The binder covers a patch of a VOC domain-containing protein where strands give way to loops, taking in an acidic loop and the largely nonpolar tail of the chain. Every structure and binding outcome here comes from prediction, not from measurement.

The target sequence is: MPYIVNHIHLKSKDPKLTADWFVKAFKVEIVSDRVRTFGDRFIETKAEGGMRIFISGARDGEELNPADDDAHYGLEHFGFDTDDIESDIKKLVDMGAVHKEGPITVPSGMKIGYIAAPGGIRIELIEPHLM

The starting design, a minibinder of 86 residues, is: SRSSPRFRRYARELRRLLRGMSPEKRREKLRKFARMAGDPARAAAYLRRKERELRAGGFQREARMARAMREMLRSGSAEDVRALAR

Backbone model:
């Protein structure tokens, strides 16, 4: 049986604040919200199209490295599509995101840009090219 | 003459799909479509190809826009399409 990407997991100093921001920004659905036995608040969300995005805090006694919303090796970003990248970047920045890069037009005519969600989560926005 | 009911149905769907765009970007998109409608056979072939590409890439909203545009070319005239860009 082939492997299928099951979810993306985000760590946040304030998981509820982060989840609520994603609800407002990208219309994700909060599926569950609980404190686990390790003391971390764990919120499951589901994006349009079915991608599961989990958001949790640090476990009791856990020290986590700072977030990095600039280009970096490893799991660097994930993406959402948009009908209007210029308009959506402005809207997301008005809601507390930081504009990082773009938009730029790649050779196919697609536009891409990057923002950071509050908490330092690097997100690519993609506007496909129709005409 | 007046546009067909089928054309008007797809025009409403296209307008709904374009709501995520700024007014300026919507107008630009409709003007480009109106220019393409000047050669409907070529436009239909392009839009069929783009629908397939966009759907394969996971861009379902844009694939539906391409389909709506293609159906409008089959059910209306270039003049009907130009009226949308106004």
């Amino acid at each position: 049986m082939p492997y299928i990407v099951n979810h993306i997991h985000l760590k946040s100093k304030d998981p509820k604040l982060t989840a609520d921001w994603f609800v407002k920004a990208f219309k994700v659905e909060i599926v569950s919200d609980r404190v686990r036995t390790f003391g971390d608040r764990f919120i499951e969300t589901k994006a349009e199209g079915g991608m599961r995005i989990f958001i949790s805090g640090a476990r009791d006694g856990e020290e986590l490295n700072p977030a990095d919303d600039d280009a970096h090796y490893g799991l660097e970003h994930f993406g959402f599509d948009t009908d209007d990248i210029e308009s959506d970047i402005k809207k997301l920045v008005d809601m507390g995101a930081v504009h990082k890069e773009g938009p730029i037009t790649v050779p196919s005519g697609m536009k891409i840009g990057y923002i950071a969600a509050p908490g330092g989560i690097r997100i690519e926005l993609i506007e496909p090219h129709l005409m | 003459s007046r546009s067909s009911p089928r054309f008007r149905r797809y025009a409403r769907e296209l307008r709904r799909l374009l709501r995520g765009m700024s007014p300026e970007k919507r107008r630009e998109k409709l003007r480009k479509f109106a220019r393409m409608a000047g050669d409907p056979a070529r436009a239909a072939a392009y839009l069929r190809r783009k629908e397939r590409e966009l759907r394969a890439g996971g861009f379902q909203r844009e694939a539906r826009m391409a389909r709506a545009m293609r159906e409008m070319l089959r059910s209306g005239s270039a003049e009907d399409v130009r009226a949308l860009a106004r």

On the target, the patch includes strand residues D81, M110 and I126, the loop from T82 to D84, and the tail from P128 to M131. The binder meets it with helices 2, 3 and 4 and two loops. Mutations are always in the binder, and each trial is made from, and compared with, the running best.

Do K to N at position 25 and E to R at position 62 do anything to binding at all? Yes, they are predicted to strengthen it. On helix 2, N25 trades the lysine's salt bridges for a hydrogen bond to target D84. On helix 4, E62 sat near the like charges of target D81 and D83, whereas R62 hydrogen-bonds to the backbone of D83 and P128 and reaches L130. Relief of repulsion is a plausible cause, but neither mutation is tested alone. Both enter the running best.

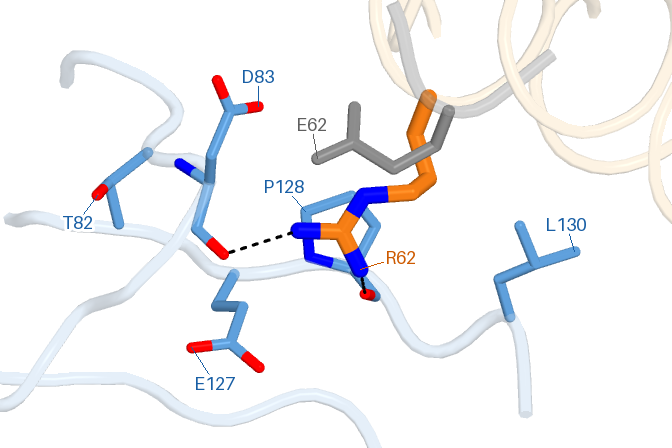
E to R at position 62 near target D83, P128 and L130, with the old side chain gray, the new one orange and target residues blue. Only one of the repeated predictions is pictured each time, with dashes for its possible hydrogen bonds; the text counts only contacts that most of the models share.

Does R to L at position 62 favour or disfavour binding? It is predicted to do neither. Leucine gives up both backbone hydrogen bonds and the reach to target L130, but lies against D83 and P128. Nonpolar contact may compensate, and a positive charge seems unnecessary here. The running best keeps R62.

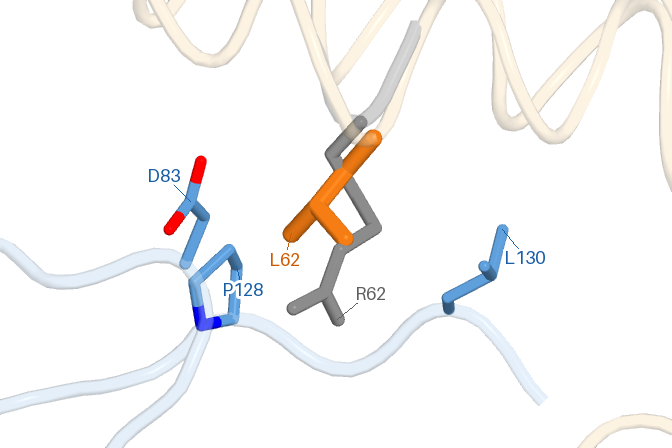
R to L at position 62 near target D83, P128 and L130, with the old binder laid onto the new pose.

Is R to W at position 62 a gain, a loss or neutral for binding? A predicted gain. Tryptophan replaces arginine's hydrogen bonds with one to the backbone of target T82, and spreads across D83, E127, P128 and L130. The broad, rigid ring probably fills the space between acidic loop and tail better than arginine or leucine. W62 joins the running best.

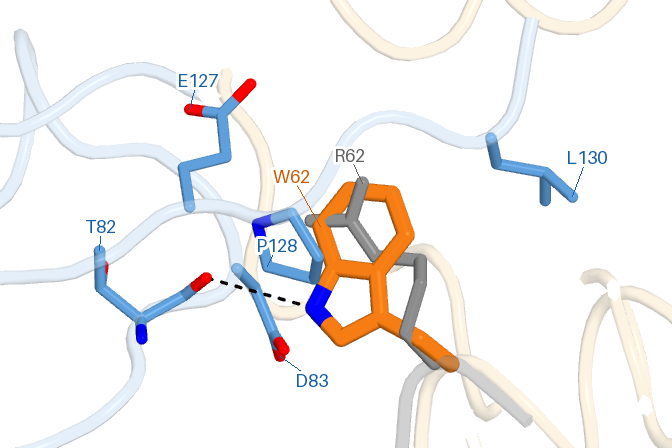
R to W at position 62 among target T82, D83, E127, P128 and L130.

With N to Y at position 25 and K to Q at position 29, is binding increased, decreased or unchanged? It is predicted to be essentially unchanged. Y25 rests on target D83 instead of hydrogen-bonding to D84, and the backbone of binder S22 makes the same switch of partner. Q29, on helix 2, only grazes the tail, where lysine lay against M131. The contacts seem to shift without net benefit, and neither mutation is kept.

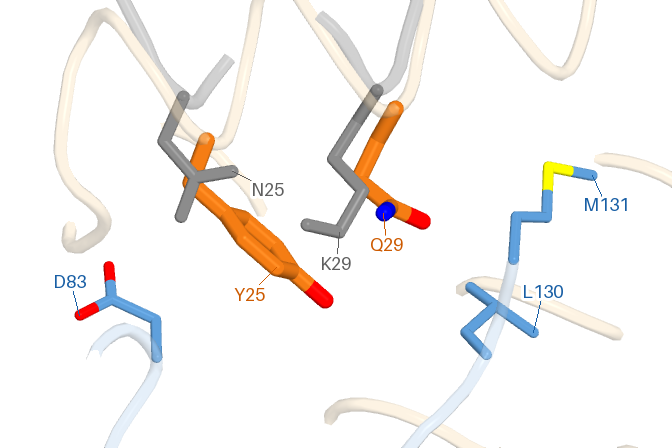
N to Y at position 25 and K to Q at position 29 near target D83, L130 and M131, with the old binder laid onto the new pose.

Do K to A at position 29 and K to R at position 50 have any effect on binding? Yes, the prediction is that they weaken it. Alanine hardly reaches target M131. On helix 3, R50 keeps lysine's hydrogen bond to the backbone of target H129 but loses contact with L130. Both mutations uncover some of the nonpolar tail, so either could be responsible. The running best stands.

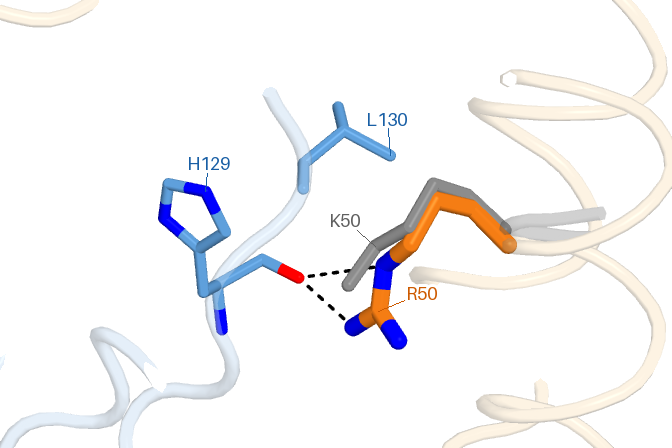
K to R at position 50 beside target H129 and L130.

Is binding favoured or disfavoured by K to Q at position 29 with Y to H at position 46? It is disfavoured in the prediction. Q29 still touches target M131, and H46, on helix 3, retains tyrosine's hydrogen bond to the backbone of L130. Binder K32 loses its hydrogen bond to the backbone of M131, but the contacts otherwise offer little explanation. The pair is dropped.

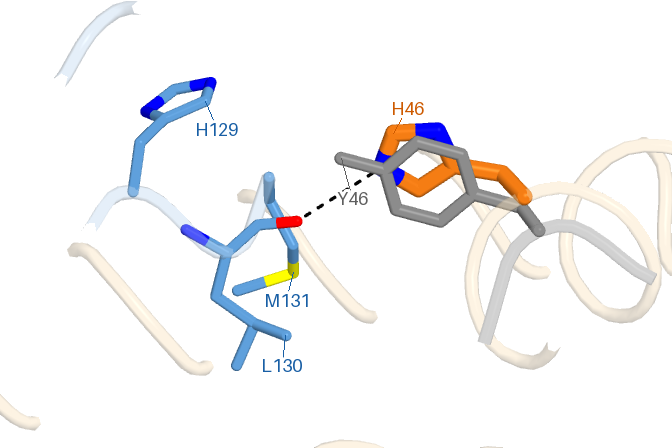
Y to H at position 46 near target H129, L130 and M131.

Do K to Q at position 29 and L to F at position 47 amount to a gain, a loss or neither? Neither, by prediction. On helix 3, F47 reaches target L130 and M131, where leucine only brushed L130, and Q29 stays against M131. The K32 hydrogen bond disappears here too, which casts suspicion for the previous loss on the smaller, more polar H46. The running best is unchanged.

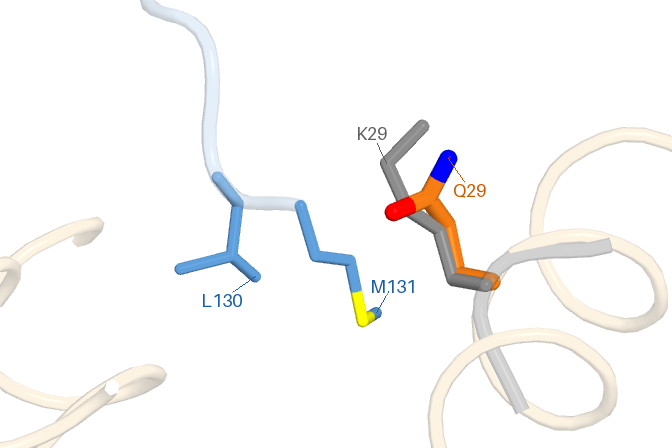
K to Q at position 29 beside target L130 and M131.

Does predicted binding rise, fall or hold with K to V at position 32 and F to M at position 59? It falls sharply. V32, on helix 2, still touches target M131 but cannot supply lysine's hydrogen bond to its backbone. In the loop before helix 4, M59 keeps target D81 and P128 but loses I126, and neighbouring W62 loses its bond to T82. A flexible chain may fill this spot less well than a flat ring, though the two effects cannot be separated. Neither mutation is kept.

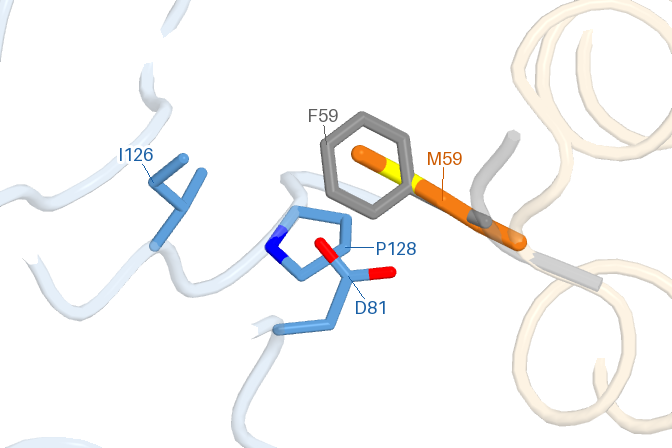
F to M at position 59 near target D81, I126 and P128.

Does M to Q at position 72 do anything to binding? Not really, it is predicted to be neutral. Neither side chain at this helix 4 position makes lasting contact with the target, which probably explains the indifference. The running best keeps M72.

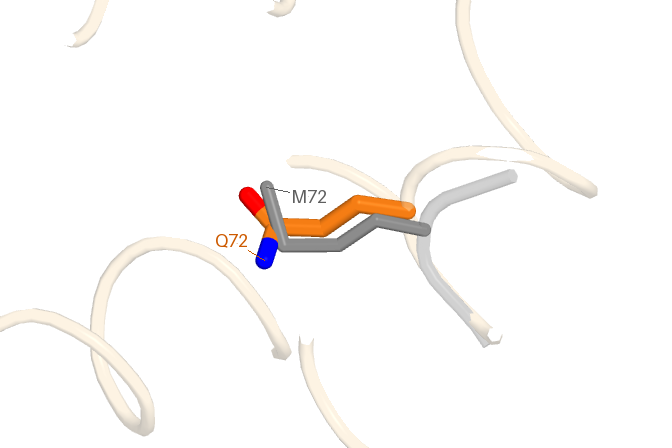
M to Q at position 72, with no target residue close enough to be drawn.

Do M to F at position 21 and N to Y at position 25 favour or disfavour binding? They are predicted to favour it. F21, in the loop before helix 2, and Y25 both lie against target D83 and give up the earlier contacts with D84. New hydrogen bonds link binder S22, K29 and K50 to target D83, M131 and S108 respectively, although R61 loses its salt bridge to D83. Y25 brought no benefit alongside Q29, so F21 or the pairing of two rings may be what reseats the binder. Both enter the running best.

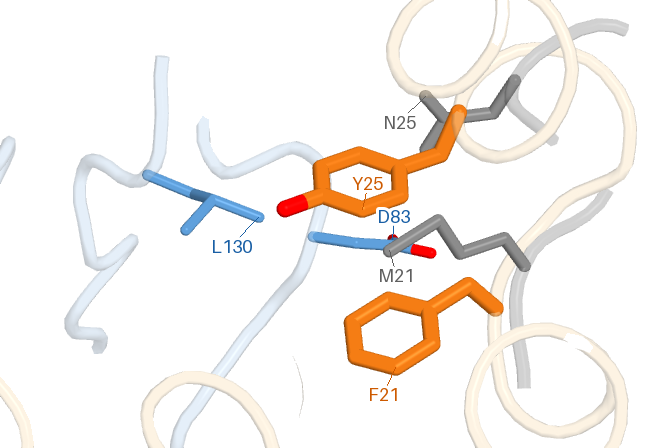
M to F at position 21 and N to Y at position 25 near target D83 and L130, with the old binder laid onto the new pose.

Would K to F at position 29 with F to W at position 59 count as a gain, a loss or neutral? A large predicted loss. F29 touches target L130 and M131 but forfeits lysine's hydrogen bond to the M131 backbone. W59 adds a hydrogen bond to target D81 yet loses I126, as methionine did. Binder S22 and Y25 also come away from D83. Either bulkier ring may be pushing the binder out of place, and the running best stays.

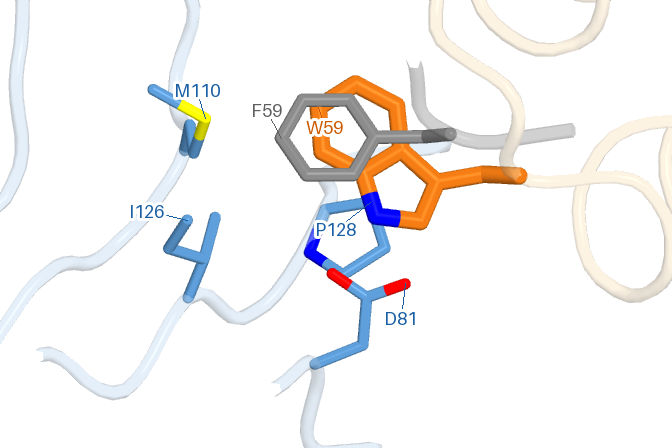
F to W at position 59 among target D81, M110, I126 and P128.

Is binding increased, decreased or unchanged by Y to W at position 25 and Y to F at position 46? Greatly decreased, according to the prediction. W25 still meets target D83, but binder S22 loses its hydrogen bond there and R61 its salt bridge to target D81. F46 stays against target M131 but lacks the hydroxyl that bonded to the L130 backbone. Both sides of the interface are disturbed, so this trial alone cannot place the blame. Neither mutation is kept.

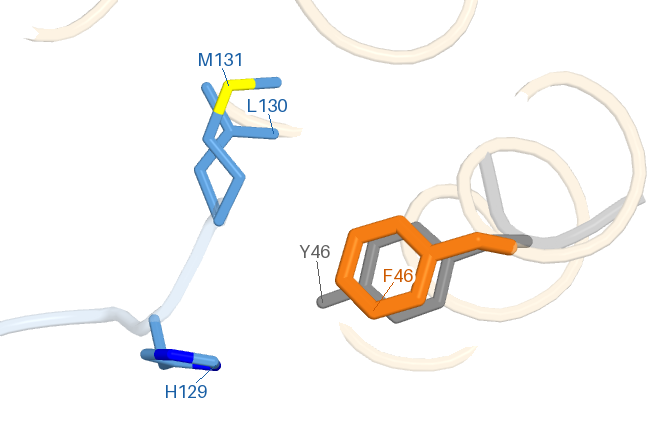
Y to F at position 46 near target H129, L130 and M131.

Does K to Q at position 29, on its own, affect binding at all? Not appreciably, in the prediction. Glutamine loses the hydrogen bond to the backbone of target M131 and only skims the tail, while binder F33 comes into contact with M131. That particular bond appears dispensable. The running best retains K29.

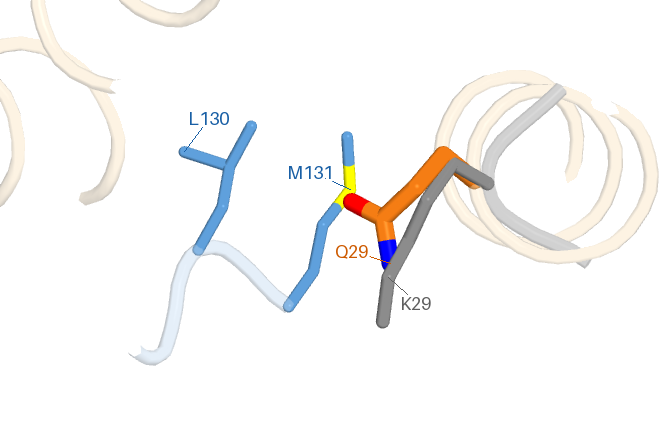
K to Q at position 29 near target L130 and M131.

Does Y to F at position 46 alone favour or disfavour binding? It is expected to do neither. The hydrogen bond to the backbone of target L130 goes, the ring remains against M131, and binder K50 gains a hydrogen bond to H129. Since histidine kept the L130 bond in a weaker variant, the nonpolar ring probably matters more than the hydroxyl. The result also points to W25, alone or in combination, as the cause of that pair's large loss. Y46 stays.

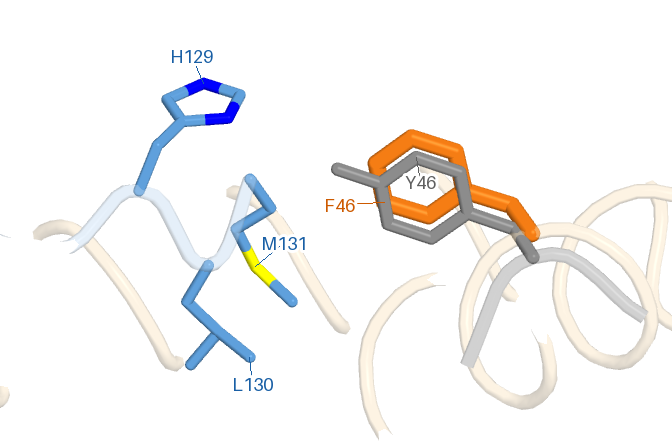
Y to F at position 46 with target H129, L130 and M131.

Are F to R at position 21 and Y to T at position 25 a gain, a loss or neutral? They come out as a large predicted loss. R21 touches target D83 and hydrogen-bonds to its backbone, but short T25 no longer holds on to the target. The hydrogen bonds that binder S22, K29 and K50 gained with the two rings all vanish. This suggests that shape matters more at D83 than an opposite charge does. The running best keeps both rings.

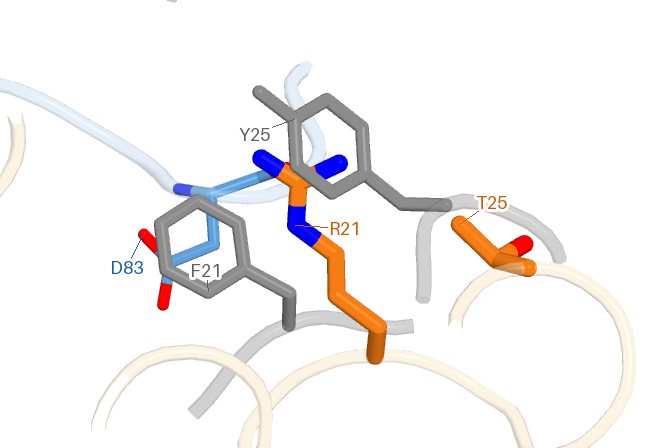
F to R at position 21 and Y to T at position 25 near target D83, with the old binder laid onto the new pose.

Do K to F at position 29 and W to H at position 62 increase binding, decrease it or leave it unchanged? They are predicted to decrease it greatly. Tryptophan spans target D81, T82 and P128 in the running best, whereas histidine reaches only P128. F29 again trades its hydrogen bond for nonpolar contact with the tail, and binder S22 and Y25 again leave D83. The smaller ring at 62 may contribute, but F29 is common to two large losses and is equally suspect. Both are discarded.

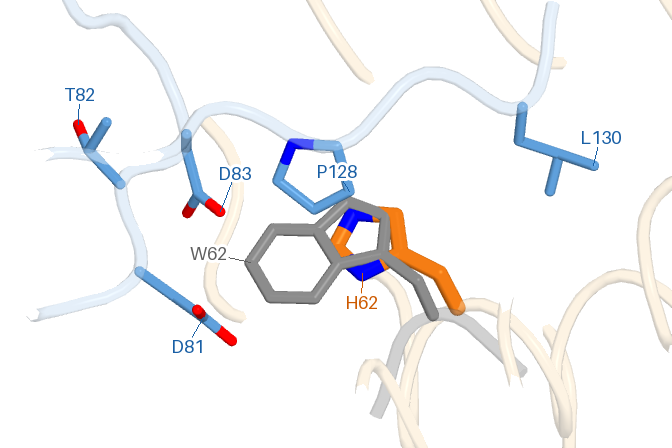
W to H at position 62 near target D81, T82, D83, P128 and L130.

Do K to N at position 29 and M to E at position 65 make any difference to binding? Yes, they are predicted to weaken it severely, and the variant cannot be placed reliably on the target, so its contacts are unknown. In the running best, K29 holds target M131 and M65, on helix 4, lies against L130. A negative charge facing that leucine, near an acidic loop, is a plausible problem, but the shorter N29 may share the blame. Neither is kept.

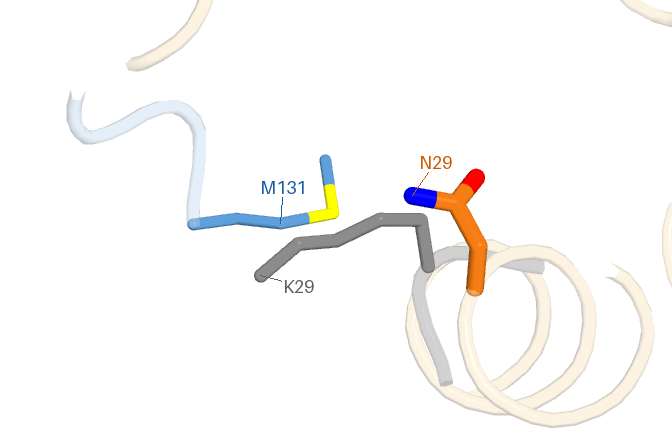
K to N at position 29 near target M131, with the variant laid onto the earlier design's pose.

The best design overall carries M to F at position 21, K to Y at position 25 and E to W at position 62. It is predicted to bind far better than the starting design, and its interface is modelled with confidence.

Its sequence is: SRSSPRFRRYARELRRLLRGFSPEYRREKLRKFARMAGDPARAAAYLRRKERELRAGGFQRWARMARAMREMLRSGSAEDVRALAR

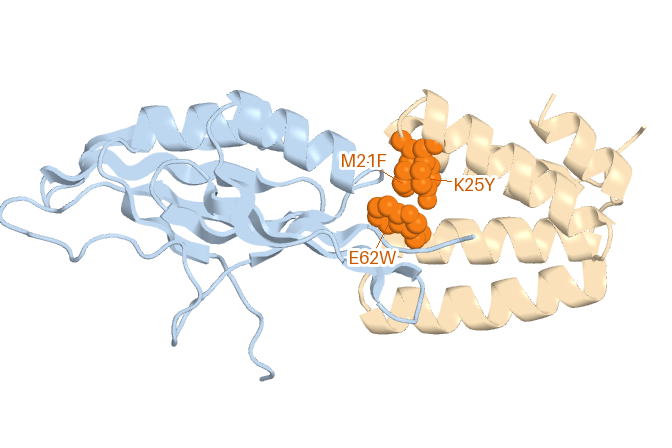
The whole final complex, with the target pale blue, the binder pale orange and the side chains that differ from the start as orange spheres.

The predictions favor aromatic side chains of the right size along this target's acidic loop and neighbouring strands. Binder W62 covers target D81, T82 and P128, and is the one improvement shown by a single mutation. F21 and Y25 together sit against target D83, while F59 spans D81, M110, I126 and P128. At the target's tail, the favored arrangement surrounds L130 and M131 with nonpolar surface from binder M36, Y46, M65 and M69, while K29, K32 and K50 hydrogen-bond to the backbone. Glutamine is tolerated at 29 and phenylalanine at 46.

The predictions argue against acidic side chains at 62 or 65, tryptophan at 25, removing both rings at 21 and 25, and methionine or tryptophan at 59. They also caution against alanine, asparagine or phenylalanine at 29, valine at 32, arginine at 50, and histidine at 46 or 62. These warnings all come from paired mutations, so each marks a suspect and not a proven cause.